Designing an antibody Fv against a Zooshikella antibiotic biosynthesis monooxygenase

The binder covers a patch of the Zooshikella antibiotic biosynthesis monooxygenase where a helical stretch leads into a loop and strand rich in glutamate. All structures and binding changes here are computed, with a model judging predicted interfaces, and none is measured.

Target: MMIKVIVSRQLSEGVEPNYEILLKEALQTVVIASGFISAESLVDVNDANHRLLISHWTDIQSWQKWLYSEARKNLVGQIRPMLCYEEEVKIYIHSEQHLGLVSVTPHR

Starting Fv: VH: QVQLQESGPGLVKPSETLSLTCTVSGSSISKDSWHWVRQPPGKGLEGLGVILSSGITYYNSALMSRVTISKDNSKSQVSLKMSSLTAADTAVYYCARRGKYQAMDVWGQGTTVTVSS VL: DIQMTQSPSSLSASLGDRVTISCSASQGIDKFLNWYQQKPDGTVKLLIYYASRLQSGVPSRFSGSGSGTDYTLTISSLQPEDIATYYCQQYEDLPYTFGGGTKLEIK

Structure prediction before any mutation:
Amino acid sequence: MMIKVIVSRQLSEGVEPNYEILLKEALQTVVIASGFISAESLVDVNDANHRLLISHWTDIQSWQKWLYSEARKNLVGQIRPMLCYEEEVKIYIHSEQHLGLVSVTPHR
Amino acid sequence: QVQLQESGPGLVKPSETLSLTCTVSGSSISKDSWHWVRQPPGKGLEGLGVILSSGITYYNSALMSRVTISKDNSKSQVSLKMSSLTAADTAVYYCARRGKYQAMDVWGQGTTVTVSS
Amino acid sequence: DIQMTQSPSSLSASLGDRVTISCSASQGIDKFLNWYQQKPDGTVKLLIYYASRLQSGVPSRFSGSGSGTDYTLTISSLQPEDIATYYCQQYEDLPYTFGGGTKLEIK
Repeated sequence: MMIKVIVSRQLSEGVEPNYEILLKEALQTVVIASGFISAESLVDVNDANHRLLISHWTDIQSWQKWLYSEARKNLVGQIRPMLCYEEEVKIYIHSEQHLGLVSVTPHR
Repeated sequence: QVQLQESGPGLVKPSETLSLTCTVSGSSISKDSWHWVRQPPGKGLEGLGVILSSGITYYNSALMSRVTISKDNSKSQVSLKMSSLTAADTAVYYCARRGKYQAMDVWGQGTTVTVSS
Repeated sequence: DIQMTQSPSSLSASLGDRVTISCSASQGIDKFLNWYQQKPDGTVKLLIYYASRLQSGVPSRFSGSGSGTDYTLTISSLQPEDIATYYCQQYEDLPYTFGGGTKLEIK
């Protein structure tokens, strides 16, 4: 079941350029991860230090493999001191998949 | 308004396993990281490890073979187990929340553990 | 684990003195360092974060500096309420580690 993962981060003051460098490296690394589909990085228009990273995965097992990978642990370890608080991770499916409703076009 | 309370045995014999529980009130524990820290008599603070909101743990490398940290989100409890105790493990044991700036901003009152035959 | 070495382990000073406490890391920590004050009753308070930034409510006589491996906490004019044990703590990498502490006393 395809999932979307939303990672919410609150950056400390003055780390934004360094964060952007590490985020770019993280995105370049994750694109080769098994089950990765896409990602987008967003900035809160009311708080430039509030960041969202939305990623799309083929299944939760692929996300968990990335979540616990040494590559991600290293990159997040470098990001962690730049955060005011621990990042928040929430996992979603499309509302149609929750109701057992899938598009009329079957997936192959 | 967040309060942490450590509980467990005050006296433990050498070679046994220490089990401590940190009960958190005034907040859910699911979104935070939780540290265990000890302070031997007359000595400084020593971090034992942390459990992140994800459940991932990081331990003091000198103690990692003997230390396990776990949590139960439904009971708002964070636990410490430490095996193969010796007299050197006599200390006050604290739990602490990781807050802003990666600082330990809320501490329990501490529980004294004495390792003695 | 990143080792934090703090000096001196204890210090006696007179009221009004300038006090300097040192903290050294076993590797560069890129200013990811906090300073804590532990009062005699055991309560712990954050003083300085990110090596040099003063926590809200902390008197301006406290300051921090440093980079790379070497950091200092300075009290510009010692007051009676500053009698405590001071700890540095790195947060560059988990597990977070403390210095051995500096016990500050009035001469």

HC and LC mark the binder's heavy and light chains, each numbered sequentially rather than by an antibody scheme. Initially, HC Lys31 forms a salt bridge with target Glu88, HC Ser33 and Ser53 hydrogen-bond to target Glu86, and HC Tyr101 pairs backbones with target Cys84. HC Gln102 lies against target Arg80, and LC Phe32 and Tyr91 against target Pro81.

1. What does HC Ile56Met/LC Glu92Lys do, when the isoleucine rests on target Tyr68 and the glutamate grazes target Gly77 and Pro81? The candidate ranks higher than the start, and both edits carry forward. HC Met56 only brushes target Lys73, LC Lys92 stays marginal, and LC Phe32 gains contact with target Met82. A more positive binder may suit this acidic patch, but neither edit can be credited alone.

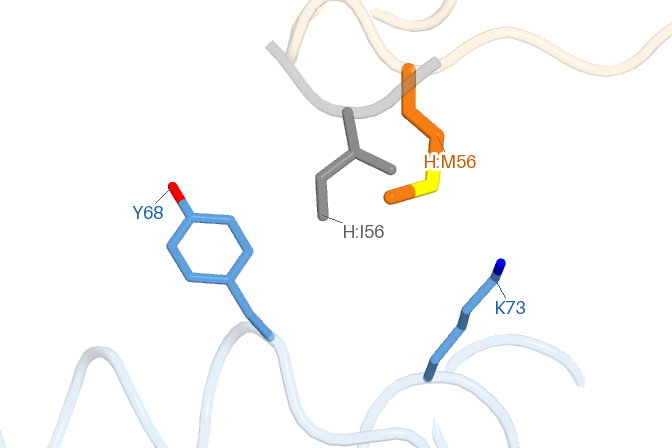
HC Ile56Met is shown near target Tyr68 and Lys73, with the old side chain gray, the new one orange and target residues blue. These views use one predicted model apiece and draw its polar contacts as dashes; some don't hold up in repeat predictions, and the text doesn't count them.

2. How does HC Ser54Tyr/LC Phe32Leu fare, replacing a CDR-H2 serine that skims target Glu86 and a CDR-L1 ring lying on target Pro81 and Met82? It ranks far lower than the best design so far. No reliable bound arrangement emerges, so contacts cannot explain the drop.

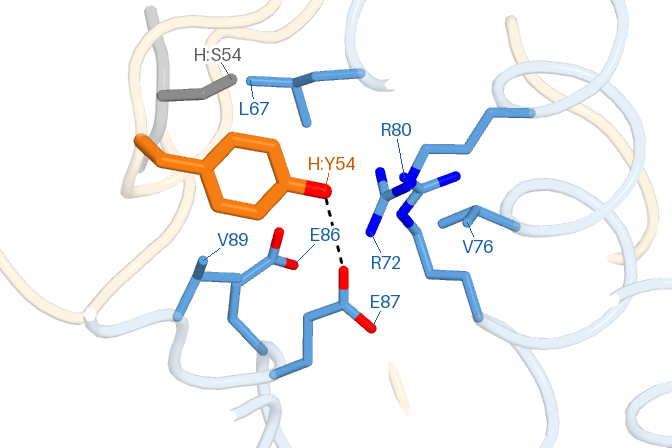
HC Ser54Tyr appears among target residues including Leu67, Arg80 and Glu86.

3. What if the pair is HC Ser54Tyr/LC Tyr96Gln, where the old residues lightly touch target Glu86 and Arg80, respectively? The modelled interaction is essentially unchanged, and candidate 1 stays. HC Tyr54 makes a backbone hydrogen bond with target Tyr68, while LC Gln96 has no lasting partner. HC Arg98 loses target Cys84 and Tyr85 and sits near the like-charged target Arg80, and HC Tyr101 leaves target Ser12. Gains and losses may cancel.

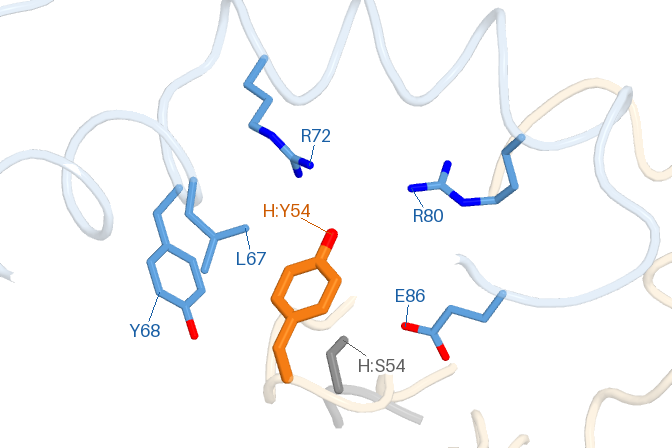
HC Ser54Tyr is drawn with target Leu67, Tyr68, Arg72, Arg80 and Glu86.

4. What follows from HC Gly99Phe/LC Tyr96Trp, which enlarges a CDR-H3 residue just reaching target Cys84 and a CDR-L3 residue just reaching target Arg80? The pair is predicted to destabilize the complex greatly and is dropped. The binder cannot be placed with confidence, so crowding between its loops is only a guess.

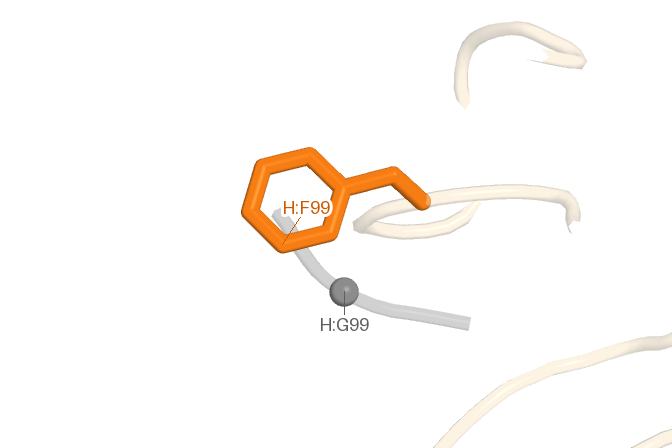
HC Gly99Phe is shown, with no target residue near enough to draw.

5. Does LC Phe32Leu/LC Tyr96Gln help or hurt, removing one ring from target Pro81 and Met82 and another from the edge of target Arg80? It is expected to hurt badly, leaving candidate 1 in place. Without a dependable structure, the cause cannot be traced to either edit.

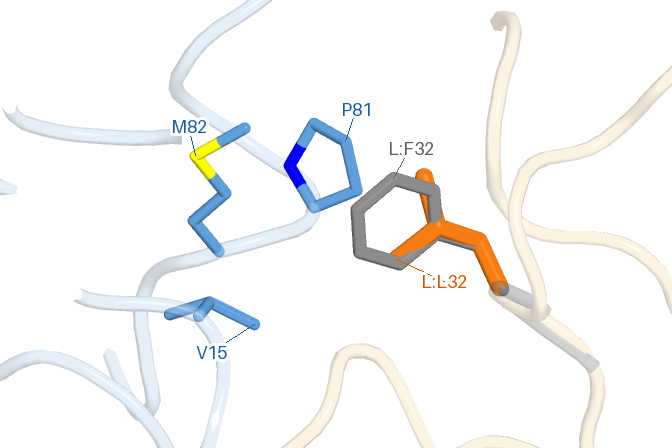
LC Phe32Leu is overlaid on the earlier design's pose beside target Val15, Pro81 and Met82.

6. What happens with HC Met56Val/HC Arg98Gly, given that the methionine brushes target Lys73, while the arginine bonds to the backbone of target Cys84 and leans on target Tyr85? The modelled interaction gets stronger, making this the best design so far. HC Val56 nestles against target Leu67, Tyr68 and Lys73, whereas HC Gly98 makes no persistent contact. HC Leu52 and Ser54 gain packing on target Arg80 and Leu67, respectively, and HC Ser33 trades its hydrogen bond to target Glu86 for packing. Some contacts with target Leu83 and Cys84 disappear. Compact valine may fit the helical surface better, and losing arginine may ease repulsion from target Arg80, but the effects are not separated.

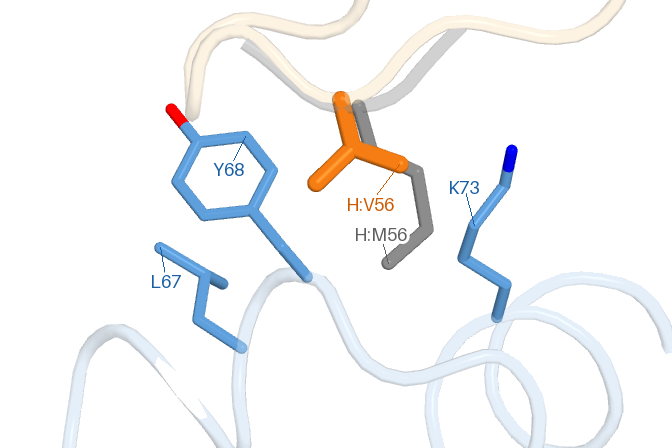
HC Met56Val is shown with target Leu67, Tyr68 and Lys73, the old binder overlaid on the new pose.

7. How does HC Tyr101Phe/LC Phe32Tyr compare, when the tyrosine touches target Ser12 and Cys84, pairing backbones with the latter, and the phenylalanine covers target Pro81? It underperforms candidate 6 in silico and is set aside. The binder sits differently: HC Phe101 meets target Gly14 and Val15, and LC Tyr32 meets target Gly14, Glu16 and Pro17, hydrogen-bonding to the glutamate. These contacts apparently do not make up for the original ones.

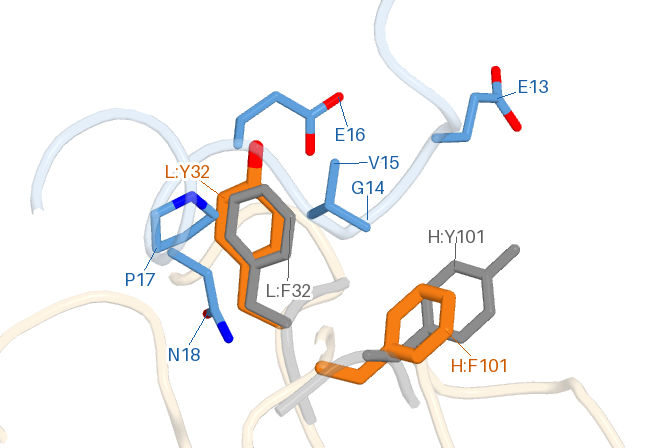
HC Tyr101Phe/LC Phe32Tyr appears beside target Glu13 through Asn18, the old binder overlaid on the new pose.

8. What comes of HC Ser33Thr/HC Ser54Asn, where the first serine sits against target Glu86 and the second touches target Leu67 and makes a backbone hydrogen bond with target Tyr68? The candidate ranks lower and is not kept. HC Asn54 retains that bond, but HC Thr33 only grazes target Arg80 and Glu86. HC Val56 loses target Leu67, and LC Tyr96 loses a hydrogen bond to target Arg80. Extra bulk at either site may disturb a close fit.

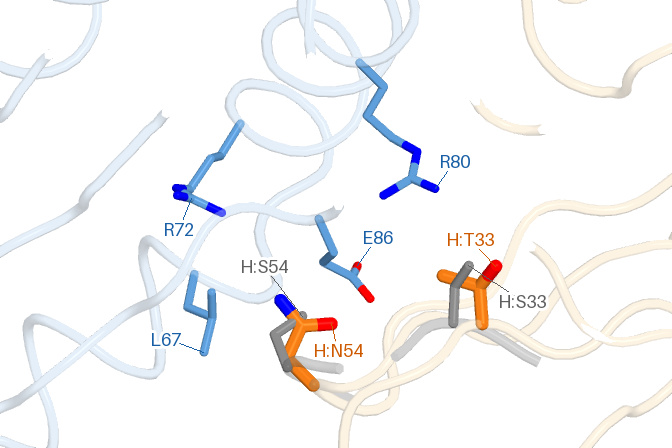
HC Ser33Thr/HC Ser54Asn is drawn with target Leu67, Arg72, Arg80 and Glu86.

9. Where does HC Val56Leu/LC Tyr91Leu rank, given that the valine contacts target Leu67, Tyr68 and Lys73 and the tyrosine rests on target Pro81? It ranks far lower than candidate 6, and the model settles on no trustworthy pose. Leucine may have an unsuitable shape for either site, though no contacts are available to confirm this.

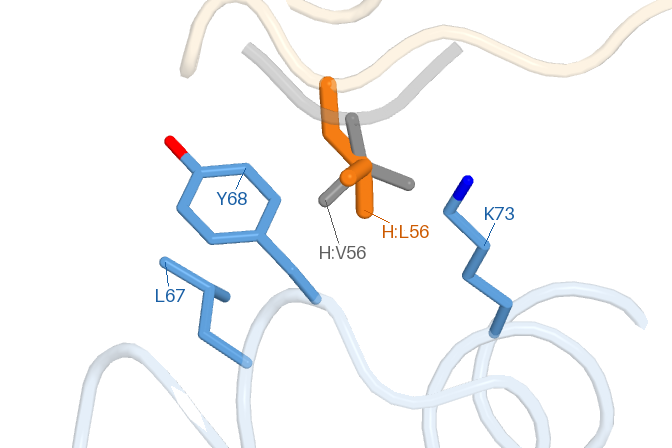
HC Val56Leu is shown beside target Leu67, Tyr68 and Lys73.

10. What is the effect of HC Leu52Lys, at a CDR-H2 position lying against target Arg80? The modelled interaction gets much weaker, and the edit is discarded. There is no convincing complex to inspect, but replacing a nonpolar contact with a positive charge beside arginine plausibly causes repulsion.

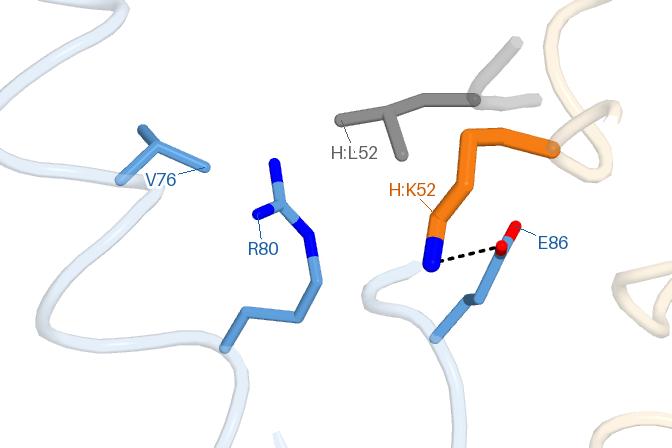
HC Leu52Lys appears with target Val76, Arg80 and Glu86.

11. How does the complex respond to LC Tyr91Ser, at the CDR-L3 ring resting on target Pro81? The edit is predicted to destabilize it and is not retained. Serine makes no consistent target contact, probably because it is too short to replace the broad aromatic face that suits proline.

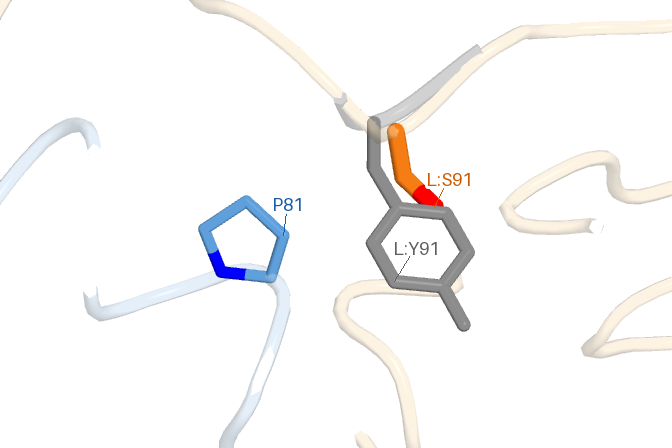
LC Tyr91Ser is shown next to target Pro81.

12. What about HC Ser54Lys, where serine touches target Leu67 and shares a backbone hydrogen bond with target Tyr68? It underperforms candidate 6 in silico by a wide margin. Lysine keeps the bond and reaches target Val89, but the Leu67 contact goes, as does HC Ser33 packing on target Glu86. Since candidate 3 tolerates tyrosine here, charge or the changed surroundings may matter more than size alone.

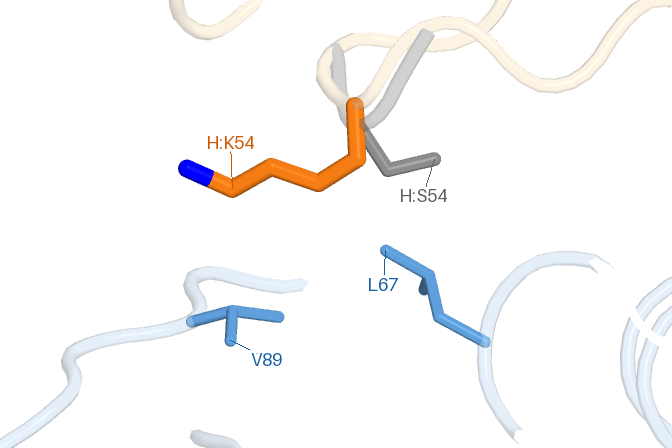
HC Ser54Lys is drawn with target Leu67 and Val89.

13. Which way does HC Ser53Arg move the ranking, replacing a hydrogen bond partner of target Glu86? It ranks lower, so candidate 6 stays. Arginine lies along target Glu86 and Glu88 and forms a salt bridge with the latter, while HC Ser33 regains its bond to target Glu86. However, HC Lys31 loses its own bridge to target Glu88, suggesting that the new ion pair merely displaces an existing one.

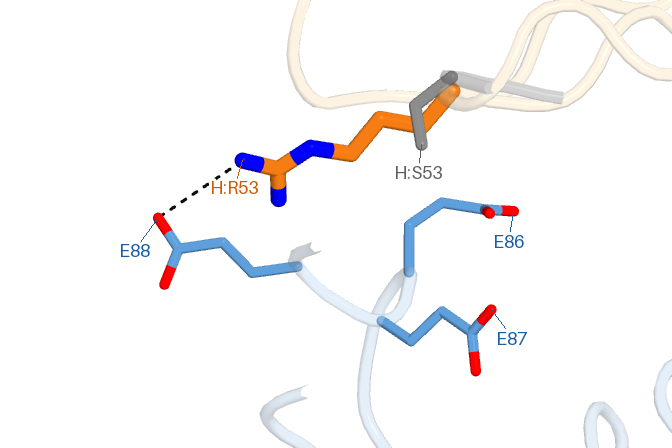
HC Ser53Arg appears beside target Glu86, Glu87 and Glu88.

14. What results from HC Tyr58Lys/LC Arg53His, when the tyrosine lies against target Lys73 and bonds to its backbone, and the CDR-L2 arginine skims target Glu13? The pair is expected to hurt considerably and is dropped. LC His53 remains peripheral, but HC Lys58 has no steady partner, and HC Lys31, Ser33 and Ser54 lose contacts with target Glu88, Glu86 and Leu67, respectively. Exchanging a ring for a like charge near target Lys73 seems the likelier cause, though it is not isolated.

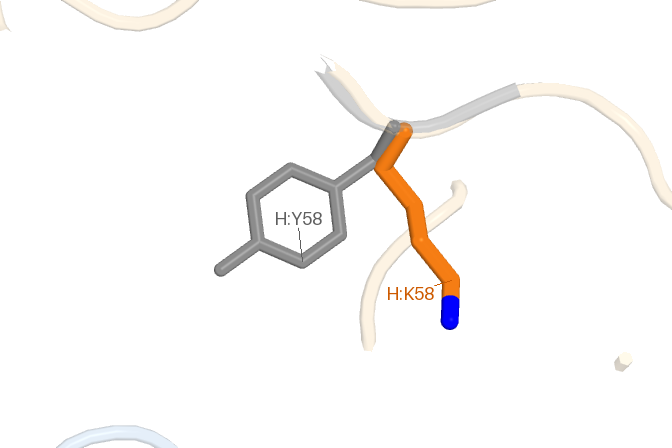
HC Tyr58Lys is shown with the old binder overlaid on the new pose and no target residue near enough to draw.

15. How does LC Phe32Leu fare alone, with the old ring lying on target Pro81? It outperforms candidate 6 in silico and becomes the best design so far. Leucine keeps the proline contact, while HC Ser53 loses its hydrogen bond to target Glu86, so the contacts do not explain the gain. The poor showing of candidates 2 and 5 may reflect their accompanying edits or their earlier background.

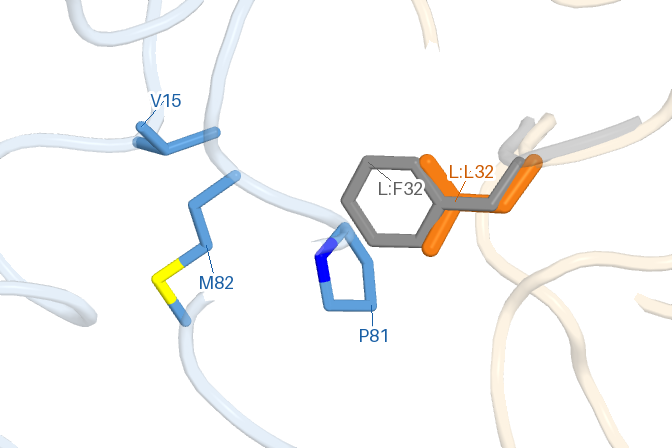
LC Phe32Leu is drawn with target Val15, Pro81 and Met82.

16. What does LC Tyr96Phe do, now that this tyrosine hydrogen-bonds to target Arg80? The modelled interaction gets far weaker, and the edit is rejected. No well-defined pose remains, but only the hydroxyl is removed, which points to that bond. Glutamine may be tolerated in candidate 3 because the tyrosine it replaces there only grazes the arginine.

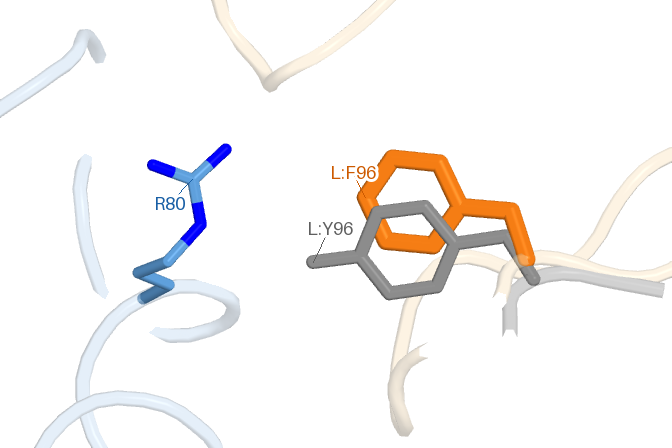
LC Tyr96Phe is shown beside target Arg80.

Candidate 15 is the best overall, differing from the start by HC Ile56Val/HC Arg98Gly/LC Phe32Leu/LC Glu92Lys. It ranks far higher than the starting Fv, and its interface is predicted with moderate confidence.

Final Fv: VH: QVQLQESGPGLVKPSETLSLTCTVSGSSISKDSWHWVRQPPGKGLEGLGVILSSGVTYYNSALMSRVTISKDNSKSQVSLKMSSLTAADTAVYYCARGGKYQAMDVWGQGTTVTVSS VL: DIQMTQSPSSLSASLGDRVTISCSASQGIDKLLNWYQQKPDGTVKLLIYYASRLQSGVPSRFSGSGSGTDYTLTISSLQPEDIATYYCQQYKDLPYTFGGGTKLEIK

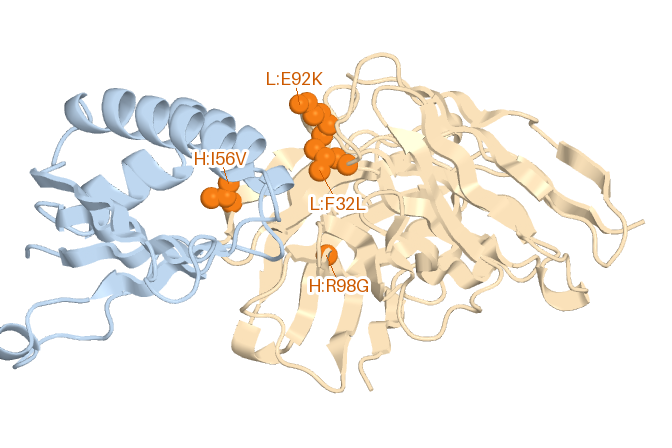
The whole final complex shows the target in pale blue and the binder in pale orange, with side chains that differ from the start as orange spheres.

Along the target's helical surface, the predictions favor compact valine at HC 56 against target Leu67, Tyr68 and Lys73, with tyrosine at HC 58 alongside. They favor surrounding target Arg80 with nonpolar HC Leu52 and hydrogen-bonding HC Gln102 and LC Tyr96, and covering target Pro81 with a ring at LC 91 and leucine at LC 32. Along the loop and strand, the preferred design pairs the backbones of HC Tyr101 and target Cys84, offers the small, polar HC Ser33 to target Glu86, and bridges HC Lys31 to target Glu88. HC Gly98 and LC Lys92 are supported only as parts of paired edits.

The predictions disfavor positive side chains at HC 52, 53 and 54, and probably 58, despite the nearby target glutamates. They also argue against shrinking LC Tyr91 or removing the hydroxyl of LC Tyr96 once it engages target Arg80.